# Substitutions in a minibinder against Exosporium protein D

The target is Exosporium protein D from Bacillus.

Target sequence: MLDHHDKFNEESLKDESNTPNCFVENHIIGSTNSPVLVLVPGDTSHQPVLQDFTSNHNKTLLQLTSASLQGEDPLPLAVTIITKSPHNPITAIITESTRIFHVENFKSLSVSNTNSAQAGLNIFIQETFCICREE

Starting minibinder sequence: SFYNFGGDPNNPGPQVIIFYPGGEVLSYQEIAQMLQTEEGIRRLKRIFDRMTEDEKQDLIDSLQELLQMPQYSEEDKAVARQLIALIRQ

This is the structural model for those sequences.
């Protein structure tokens, strides 16, 4: 959650002649109680899950869990998170324990499944970004 | 905005790819459906008109990578090709 106090006070105190016309948007995929299930075939490398093609600055929360399919234990999945910055990719193994990532300038999420069986990735993702219009 | 995309556990393939072109959150399935109507194509063109040339090229590159992935059907790849052609207009 962005600092609600700063954004509210900034709008209240804004001098239109000297302040950029900026606002915050949130785009939410899934929910904590109803995540989106992404099916990942066996022997799959870097399947795209979410790709941001904007140039906007963002802060992104990703909540990732490997799902149980058909009553079977969740399989480990490898995820790769790329940012819009020239930093190294973030890599992690996702198991039945939920992993939470807070990422600045999120670009893309992909998933690899090195198991022979199909796996499932539960996702909840919230992108928060500032959109500025110059007039 | 809130998006919740279901998968079909009996159809084991990549079923959800979420693209964020021009600030619009769209699934691959939604894009495929939009390509079926004149109204959907007009909406996609308006989305692409809001994108810079670099952003459009990045989207094209991502779609071209999708064409090389064996988990996608020829029908899915046909959608990607149609979308690339639309972006390039």
């Amino acid at each position: 959650m962005l600092d609600h106090h700063d954004k509210f006070n900034e709008e209240s105190l804004k001098d239109e002649s000297n302040t950029p016309n900026c606002f915050v948007e949130n785009h939410i995929i899934g929910s904590t109680n109803s995540p989106v299930l992404v099916l990942v075939p066996g022997d799959t490398s870097h399947q795209p899950v979410l790709q941001d093609f904007t140039s906007n600055h963002n802060k992104t929360l990703l909540q990732l869990t490997s799902a149980s399919l058909q009553g079977e234990d969740p399989l480990p999945l490898a995820v790769t998170i790329i940012t819009k910055s020239p930093h190294n990719p973030i890599t992690a193994i996702i198991t039945e324990s939920t992993r939470i990532f807070h990422v600045e300038n999120f670009k893309s999420l992909s998933v690899s499944n090195t198991n022979s069986a199909q796996a499932g990735l539960n996702i909840f993702i919230q992108e928060t970004f500032c959109i500025c219009r110059e007039e | 905005s809130f998006y919740n995309f279901g998968g079909d556990p009996n159809n084991p393939g990549p079923q959800v790819i979420i693209f964020y072109p021009g600030g619009e959150v769209l699934s691959y399935q939604e894009i495929a459906q939009m390509l079926q109507t004149e109204e959907g194509i007009r909406r996609l063109k308006r989305i692409f008109d809001r994108m810079t040339e670099d952003e459009k090229q990045d989207l094209i590159d991502s779609l071209q990578e999708l064409l090389q992935m064996p988990q996608y059907s020829e029908e899915d790849k046909a959608v990607a090709r149609q979308l690339i052609a639309l972006i390039r207009q």

All structures and outcomes described here are computational predictions, not measurements.

## Design 1: S62F

S62F is favored by the calculation. Ser62, in the binder's third helix, hydrogen-bonds to target Gln51 and rests against Phe53. Phenylalanine gives up that bond but covers target Pro48, Gln51 and Phe53, suggesting that this surface suits a broad nonpolar side chain. The binder also shifts: its Gln15 and Val16 gain contacts while Ile17 and Ile18 lose some, so the benefit may not be purely local. This becomes the working design.

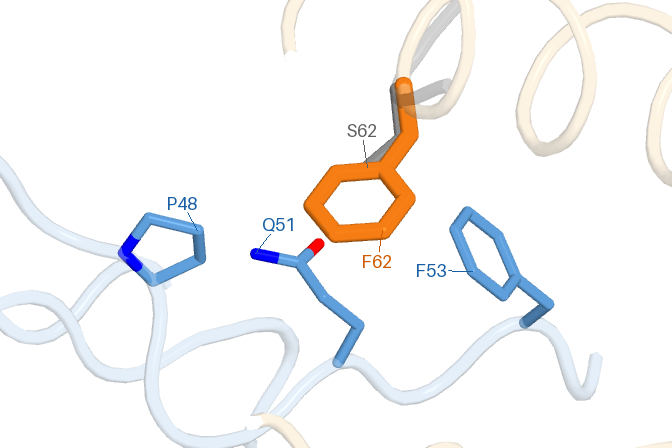
S62F, with the old side chain in gray, the new one in orange, and target Pro48, Gln51 and Phe53 in blue. These views use one predicted model apiece and draw its polar contacts as dashes; a bond that most other predictions lack is treated as absent in the text.

## Design 2: P9E and I18F

The predicted effect of P9E with I18F is positive. Binder Pro9, in a loop, only grazes target Leu39, and glutamate makes no stable contact. In the binder's first strand, Phe18 meets target Phe53 as isoleucine did, perhaps with a better fit between two aromatic rings. Nearby contacts rearrange, with binder Val25 reaching target Ile29. Neither substitution can be credited alone, and both are carried forward.

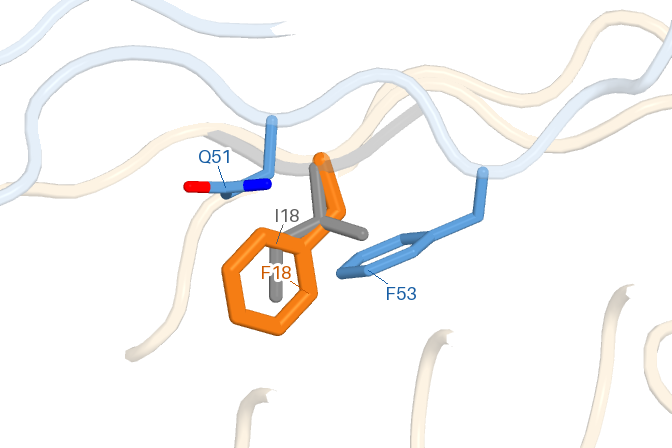
I18F beside target Gln51 and Phe53.

## Design 3: Y20L and L59M

The calculation favors Y20L with L59M. Tyr20, in the binder's first strand, by now only brushes target Phe53 and Thr54, whereas leucine settles against Phe53. In the third helix, Met59 keeps the contact that Leu59 made with the same ring. Binder Val16 and Ile17 also gain target Leu50. Closer nonpolar packing is a plausible explanation, although the two contributions cannot be separated. Both enter the working design.

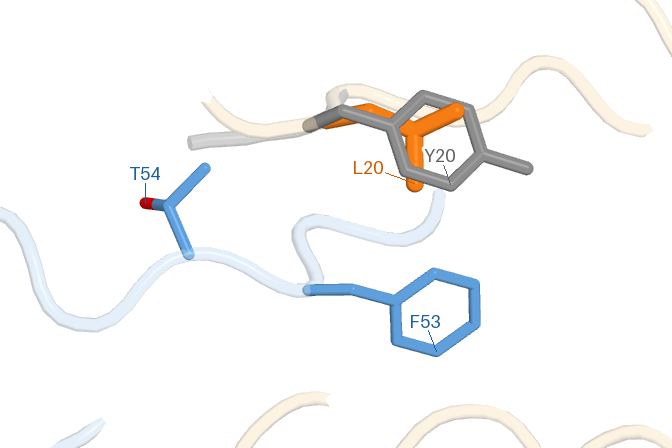
Y20L beside target Phe53 and Thr54.

## Design 4: V25I and Y72E

V25I with Y72E is disfavored. Val25, in the binder's second strand, touches target His27 and Ile29, but the larger isoleucine retains only His27. Glutamate at binder loop position 72 loses tyrosine's marginal contact with target Gln47 and Pro48. The binder's N-terminus gains backbone hydrogen bonds, which apparently do not offset the losses, including those of binder Phe5 and Gln15 around target Val38 and Leu39. The pair is not kept.

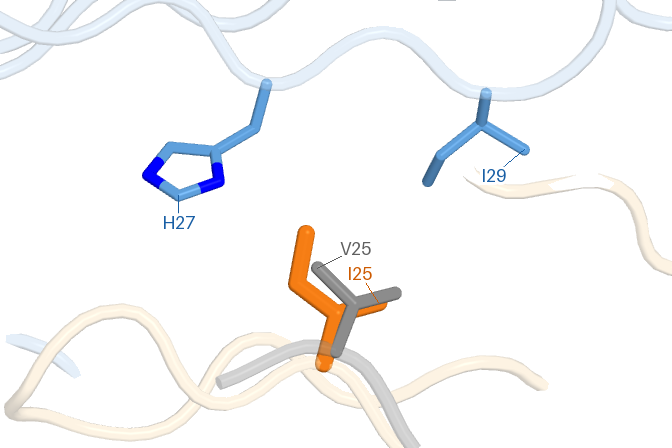
V25I beside target His27 and Ile29.

## Design 5: V16A and F18G

V16A with F18G has a strongly negative predicted effect. Binder Val16, just before the first strand, lies against target Pro48, Val49 and Leu50, of which alanine reaches only Pro48. Glycine at 18 all but abandons the contacts with target Gln51 and Phe53. The combination removes nonpolar surface, and glycine's flexibility may also loosen the strand. The working design is unchanged.

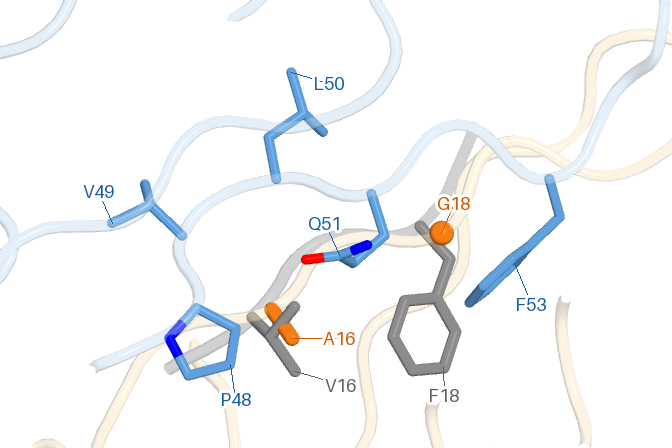
V16A and F18G with target Pro48, Val49, Leu50, Gln51 and Phe53.

## Design 6: F19N and P21I

The calculation disfavors F19N with P21I. Binder Phe19 forms backbone hydrogen bonds with target Gln51 and Phe53, and its ring contacts His27, Ile29, Leu50, Asp52, Ile125 and Glu127. Asparagine keeps the backbone pairing and hydrogen-bonds to His27, Asp52 and Glu127, but loses the three aliphatic partners. Further along the strand, Ile21 largely loses proline's contact with target Thr54. The added polar bonds do not make this a better pair, and it is set aside.

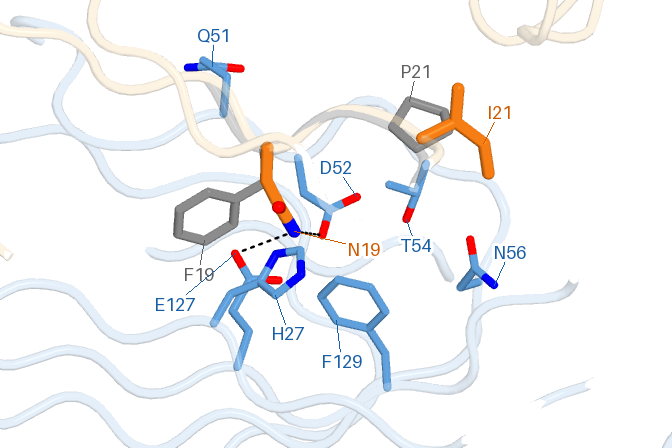
F19N and P21I with target His27, Gln51, Asp52, Thr54, Glu127 and Phe129.

## Design 7: F18Y and M59F

For F18Y with M59F, the predicted effect is negative. Binder Tyr18 still meets target Gln51 and Phe53, and Phe59 still meets Phe53. The visible loss is at binder Val16, which parts from target Val49 and Leu50, possibly as the interface adjusts to extra bulk. Neither substitution is adopted.

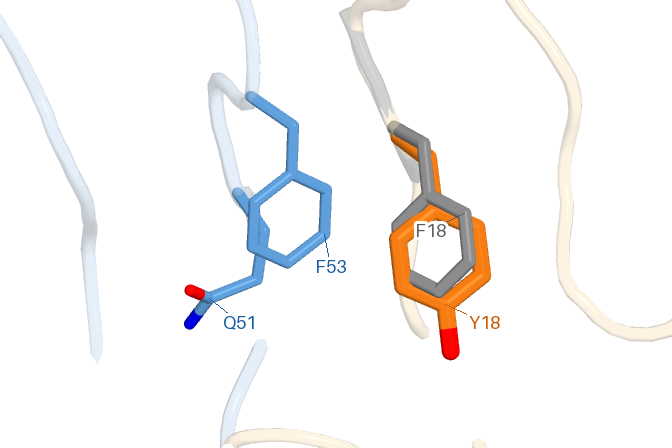
F18Y beside target Gln51 and Phe53.

## Design 8: F19H

F19H is disfavored by the calculation. Histidine preserves the binder's backbone pairing and adds a hydrogen bond to target Glu127, but no longer contacts His27 or Ile125. Binder Phe5 and Val16 also lose target Val38 and Leu50, respectively. A polar ring seems an imperfect replacement in this partly nonpolar site, and Phe19 stays.

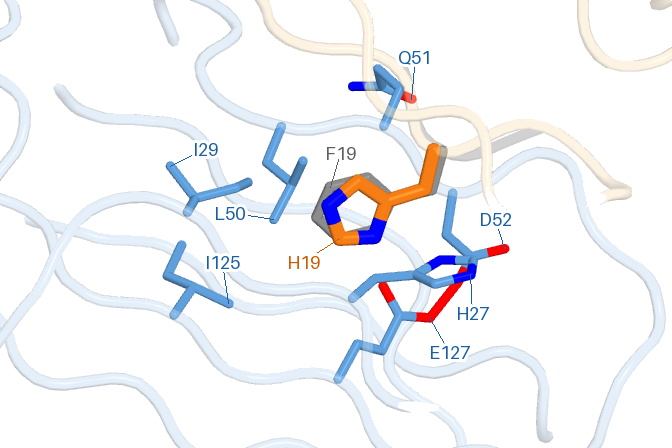
F19H among target His27, Ile29, Leu50, Asp52, Ile125 and Glu127.

## Design 9: F18Y

On its own, F18Y has a negative predicted effect. The binder's ring keeps target Gln51 and Phe53, while Val16 again loses target Val49 and Leu50. One added hydroxyl thus reproduces the loss in design 7 without M59F. It forms no new hydrogen bond to the target and may nudge the strand out of place, so Phe18 is retained.

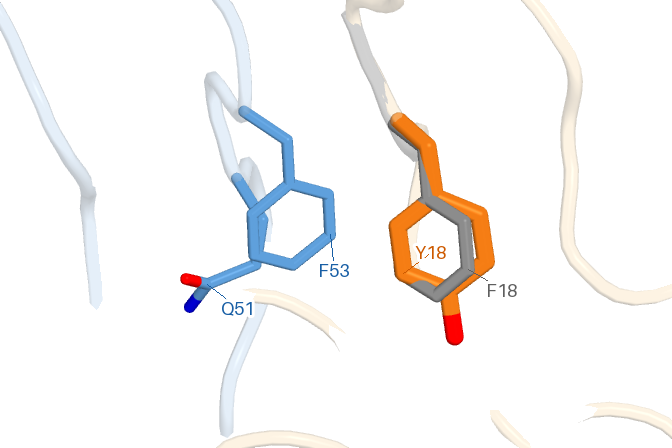
F18Y alone, with target Gln51 and Phe53.

## Design 10: V16Y and F19M

The calculation strongly disfavors V16Y with F19M. Despite its size, binder Tyr16 touches only target Pro48, losing Val49 and Leu50. Met19 maintains the backbone pairing but misses target Ile29 and Ile125, and binder Val25 also loses Ile29. Tyrosine may fit poorly where valine sat, though either substitution could drive the result. Both are discarded.

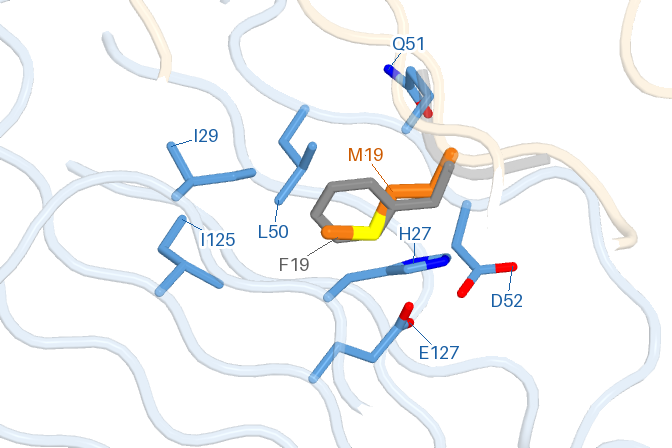
F19M among target His27, Ile29, Leu50, Asp52, Ile125 and Glu127.

## Design 11: I17L

I17L is essentially neutral in the calculation. In the binder's first strand, both isomers lie against target Ile29 and Leu50 and form backbone hydrogen bonds with Val49 and Gln51. This nonpolar patch appears to accept either branching pattern. The working design keeps Ile17.

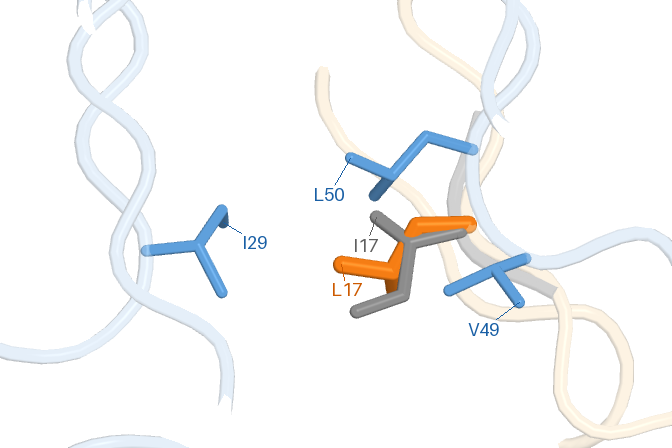
I17L beside target Ile29, Val49 and Leu50.

## Design 12: Y3H and L20P

The predicted effect of Y3H with L20P is strongly negative. Tyr3, in the binder's N-terminal loop, covers target Ile29 and Val36, whereas histidine finds no lasting contact. Pro20 loses leucine's contact with target Phe53 and only skims Thr54, and the binder shifts. Proline restricts the backbone and lacks an amide hydrogen, so strand distortion may compound the loss of two nonpolar contacts. The pair is dropped.

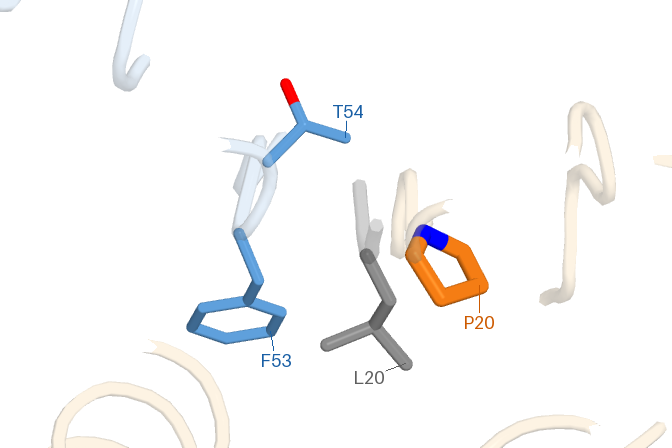
L20P beside target Phe53 and Thr54.

## Design 13: F18Y and V25I

F18Y with V25I is disfavored. Earlier patterns recur: Tyr18 keeps its partners while binder Val16 loses target Val49 and Leu50, and binder Ile25 misses target Ile29. Since F18Y is unfavorable alone, the result does not establish a separate cost for V25I. The working design stands.

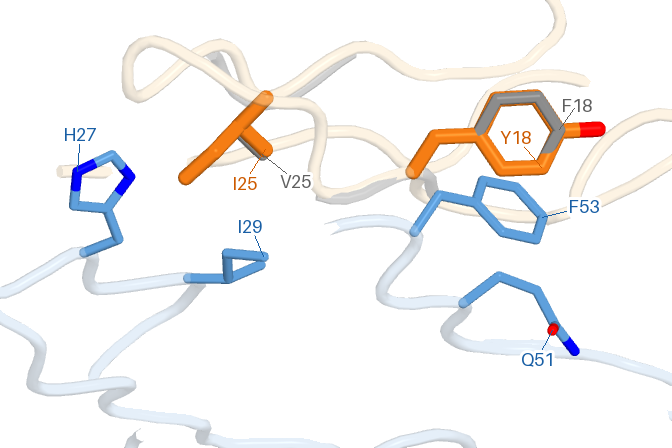
F18Y and V25I with target His27, Ile29, Gln51 and Phe53.

## Design 14: F19T

F19T leaves the prediction about the same. Binder Thr19 keeps the backbone pairing, contacts target Asp52, Glu127 and Phe129, and hydrogen-bonds to Glu127. It gives up His27, Ile29, Leu50 and Ile125, and binder Val16 loses Leu50 too. Contacts alone therefore do not explain why threonine is tolerated when histidine is not, although threonine's preference for β-strands may help. Phe19 remains in the working design.

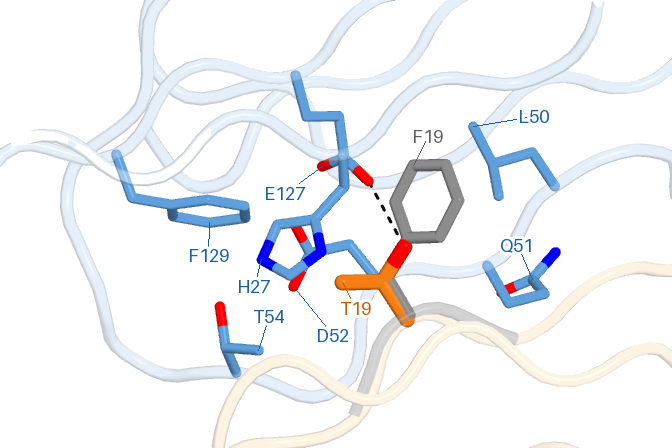
F19T with target His27, Leu50, Asp52, Glu127 and Phe129.

## Design 15: L20I and F62W

The calculation disfavors L20I with F62W. Binder Ile20 loses target Phe53 and only grazes Thr54. Trp62 retains target Pro48, Gln51 and Phe53 and adds a hydrogen bond to Gln51, while binder Tyr3 gains a backbone bond to target Leu37. The lost leucine contact may outweigh these gains, but a cost from tryptophan's bulk cannot be excluded. Neither is carried forward.

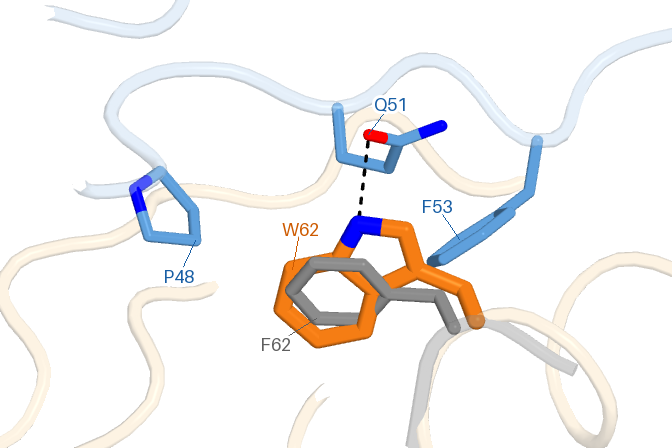
F62W beside target Pro48, Gln51 and Phe53.

## Design 16: F18P and L20Y

F18P with L20Y is strongly disfavored. Binder Pro18 makes no stable contact, and Tyr20 leaves target Phe53 for faint contacts with His27, Thr54 and Phe129. The binder shifts, and its Phe5 and Gln15 lose their packing around target Val38 and Leu39. Removing two partners of Phe53 while placing proline within the pairing strand probably accounts for the damage. The working design is retained.

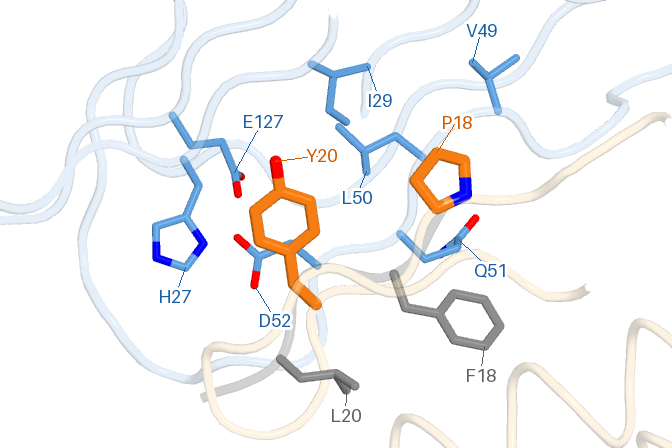
F18P and L20Y with target His27, Ile29, Val49, Leu50, Gln51, Asp52 and Glu127.

## Design 17: P21K and E24M

P21K with E24M has little predicted effect. Binder Lys21 makes weaker contact with target Thr54 than proline does. In the binder's second strand, Met24 is as marginal to target His27 as glutamate was. Tolerance of these changes in charge suggests that both positions are peripheral. The pair is not adopted.

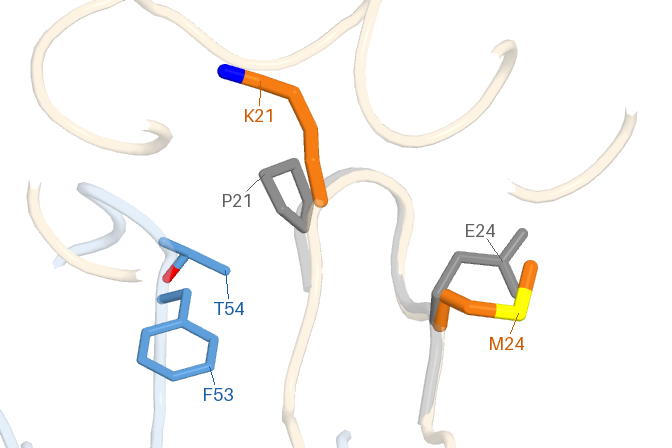
P21K and E24M with target Phe53 and Thr54.

## Design 18: V16M and F19H

V16M with F19H has a negative predicted effect. Binder Met16 keeps target Pro48 and Val49 but not Leu50. His19 again hydrogen-bonds to target Glu127, here without reaching Ile29, Leu50 or Ile125. F19H is already disfavored alone, so methionine's contribution is uncertain, and neither is kept.

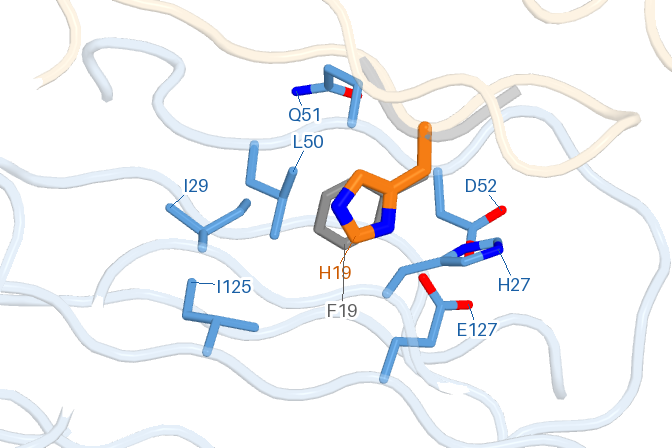
F19H among target His27, Ile29, Leu50, Asp52, Ile125 and Glu127.

## What the target wants from a binder

Design 3 is the best overall, combining S62F, P9E, I18F, Y20L and L59M. The calculation strongly favors it over the starting design and predicts its interface with confidence.

Final sequence: SFYNFGGDENNPGPQVIFFLPGGEVLSYQEIAQMLQTEEGIRRLKRIFDRMTEDEKQDMIDFLQELLQMPQYSEEDKAVARQLIALIRQ

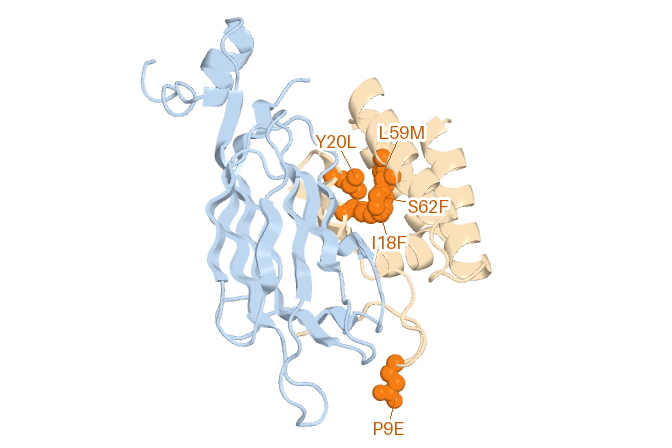
The final complex, with the target in pale blue, the binder in pale orange and the side chains that differ from the start as orange spheres.

The predictions favor a binder strand paired with the target's, through backbone hydrogen bonds from binder positions 17 and 19 to target Val49, Gln51 and Phe53. On one face, position 17 takes isoleucine or leucine against target Ile29 and Leu50. Position 19 accepts either phenylalanine, with its broad contacts, or threonine, with its hydrogen bond to target Glu127.

On the other face, the predictions favor nonpolar side chains around target Phe53: binder Phe18, Leu20, Met59 and Phe62. Single substitutions support phenylalanine over serine at 62 and over tyrosine at 18, while the evidence for Leu20 and Met59 comes from pairs. Binder Val16, Val25 and Tyr3 extend the nonpolar contact, and their replacements appear only in disfavored combinations. Binder Glu55 hydrogen-bonds to target Ser55 and binder Asp58 forms a salt bridge with target Lys107, though neither is tested by substitution.

The calculations argue against histidine at binder position 19 and tyrosine at 18. With less certainty, they also argue against glycine at 18, proline at 18 or 20, and a much smaller or larger side chain at 16. Added hydrogen bonds do not by themselves improve the prediction where they come with a loss of nonpolar packing.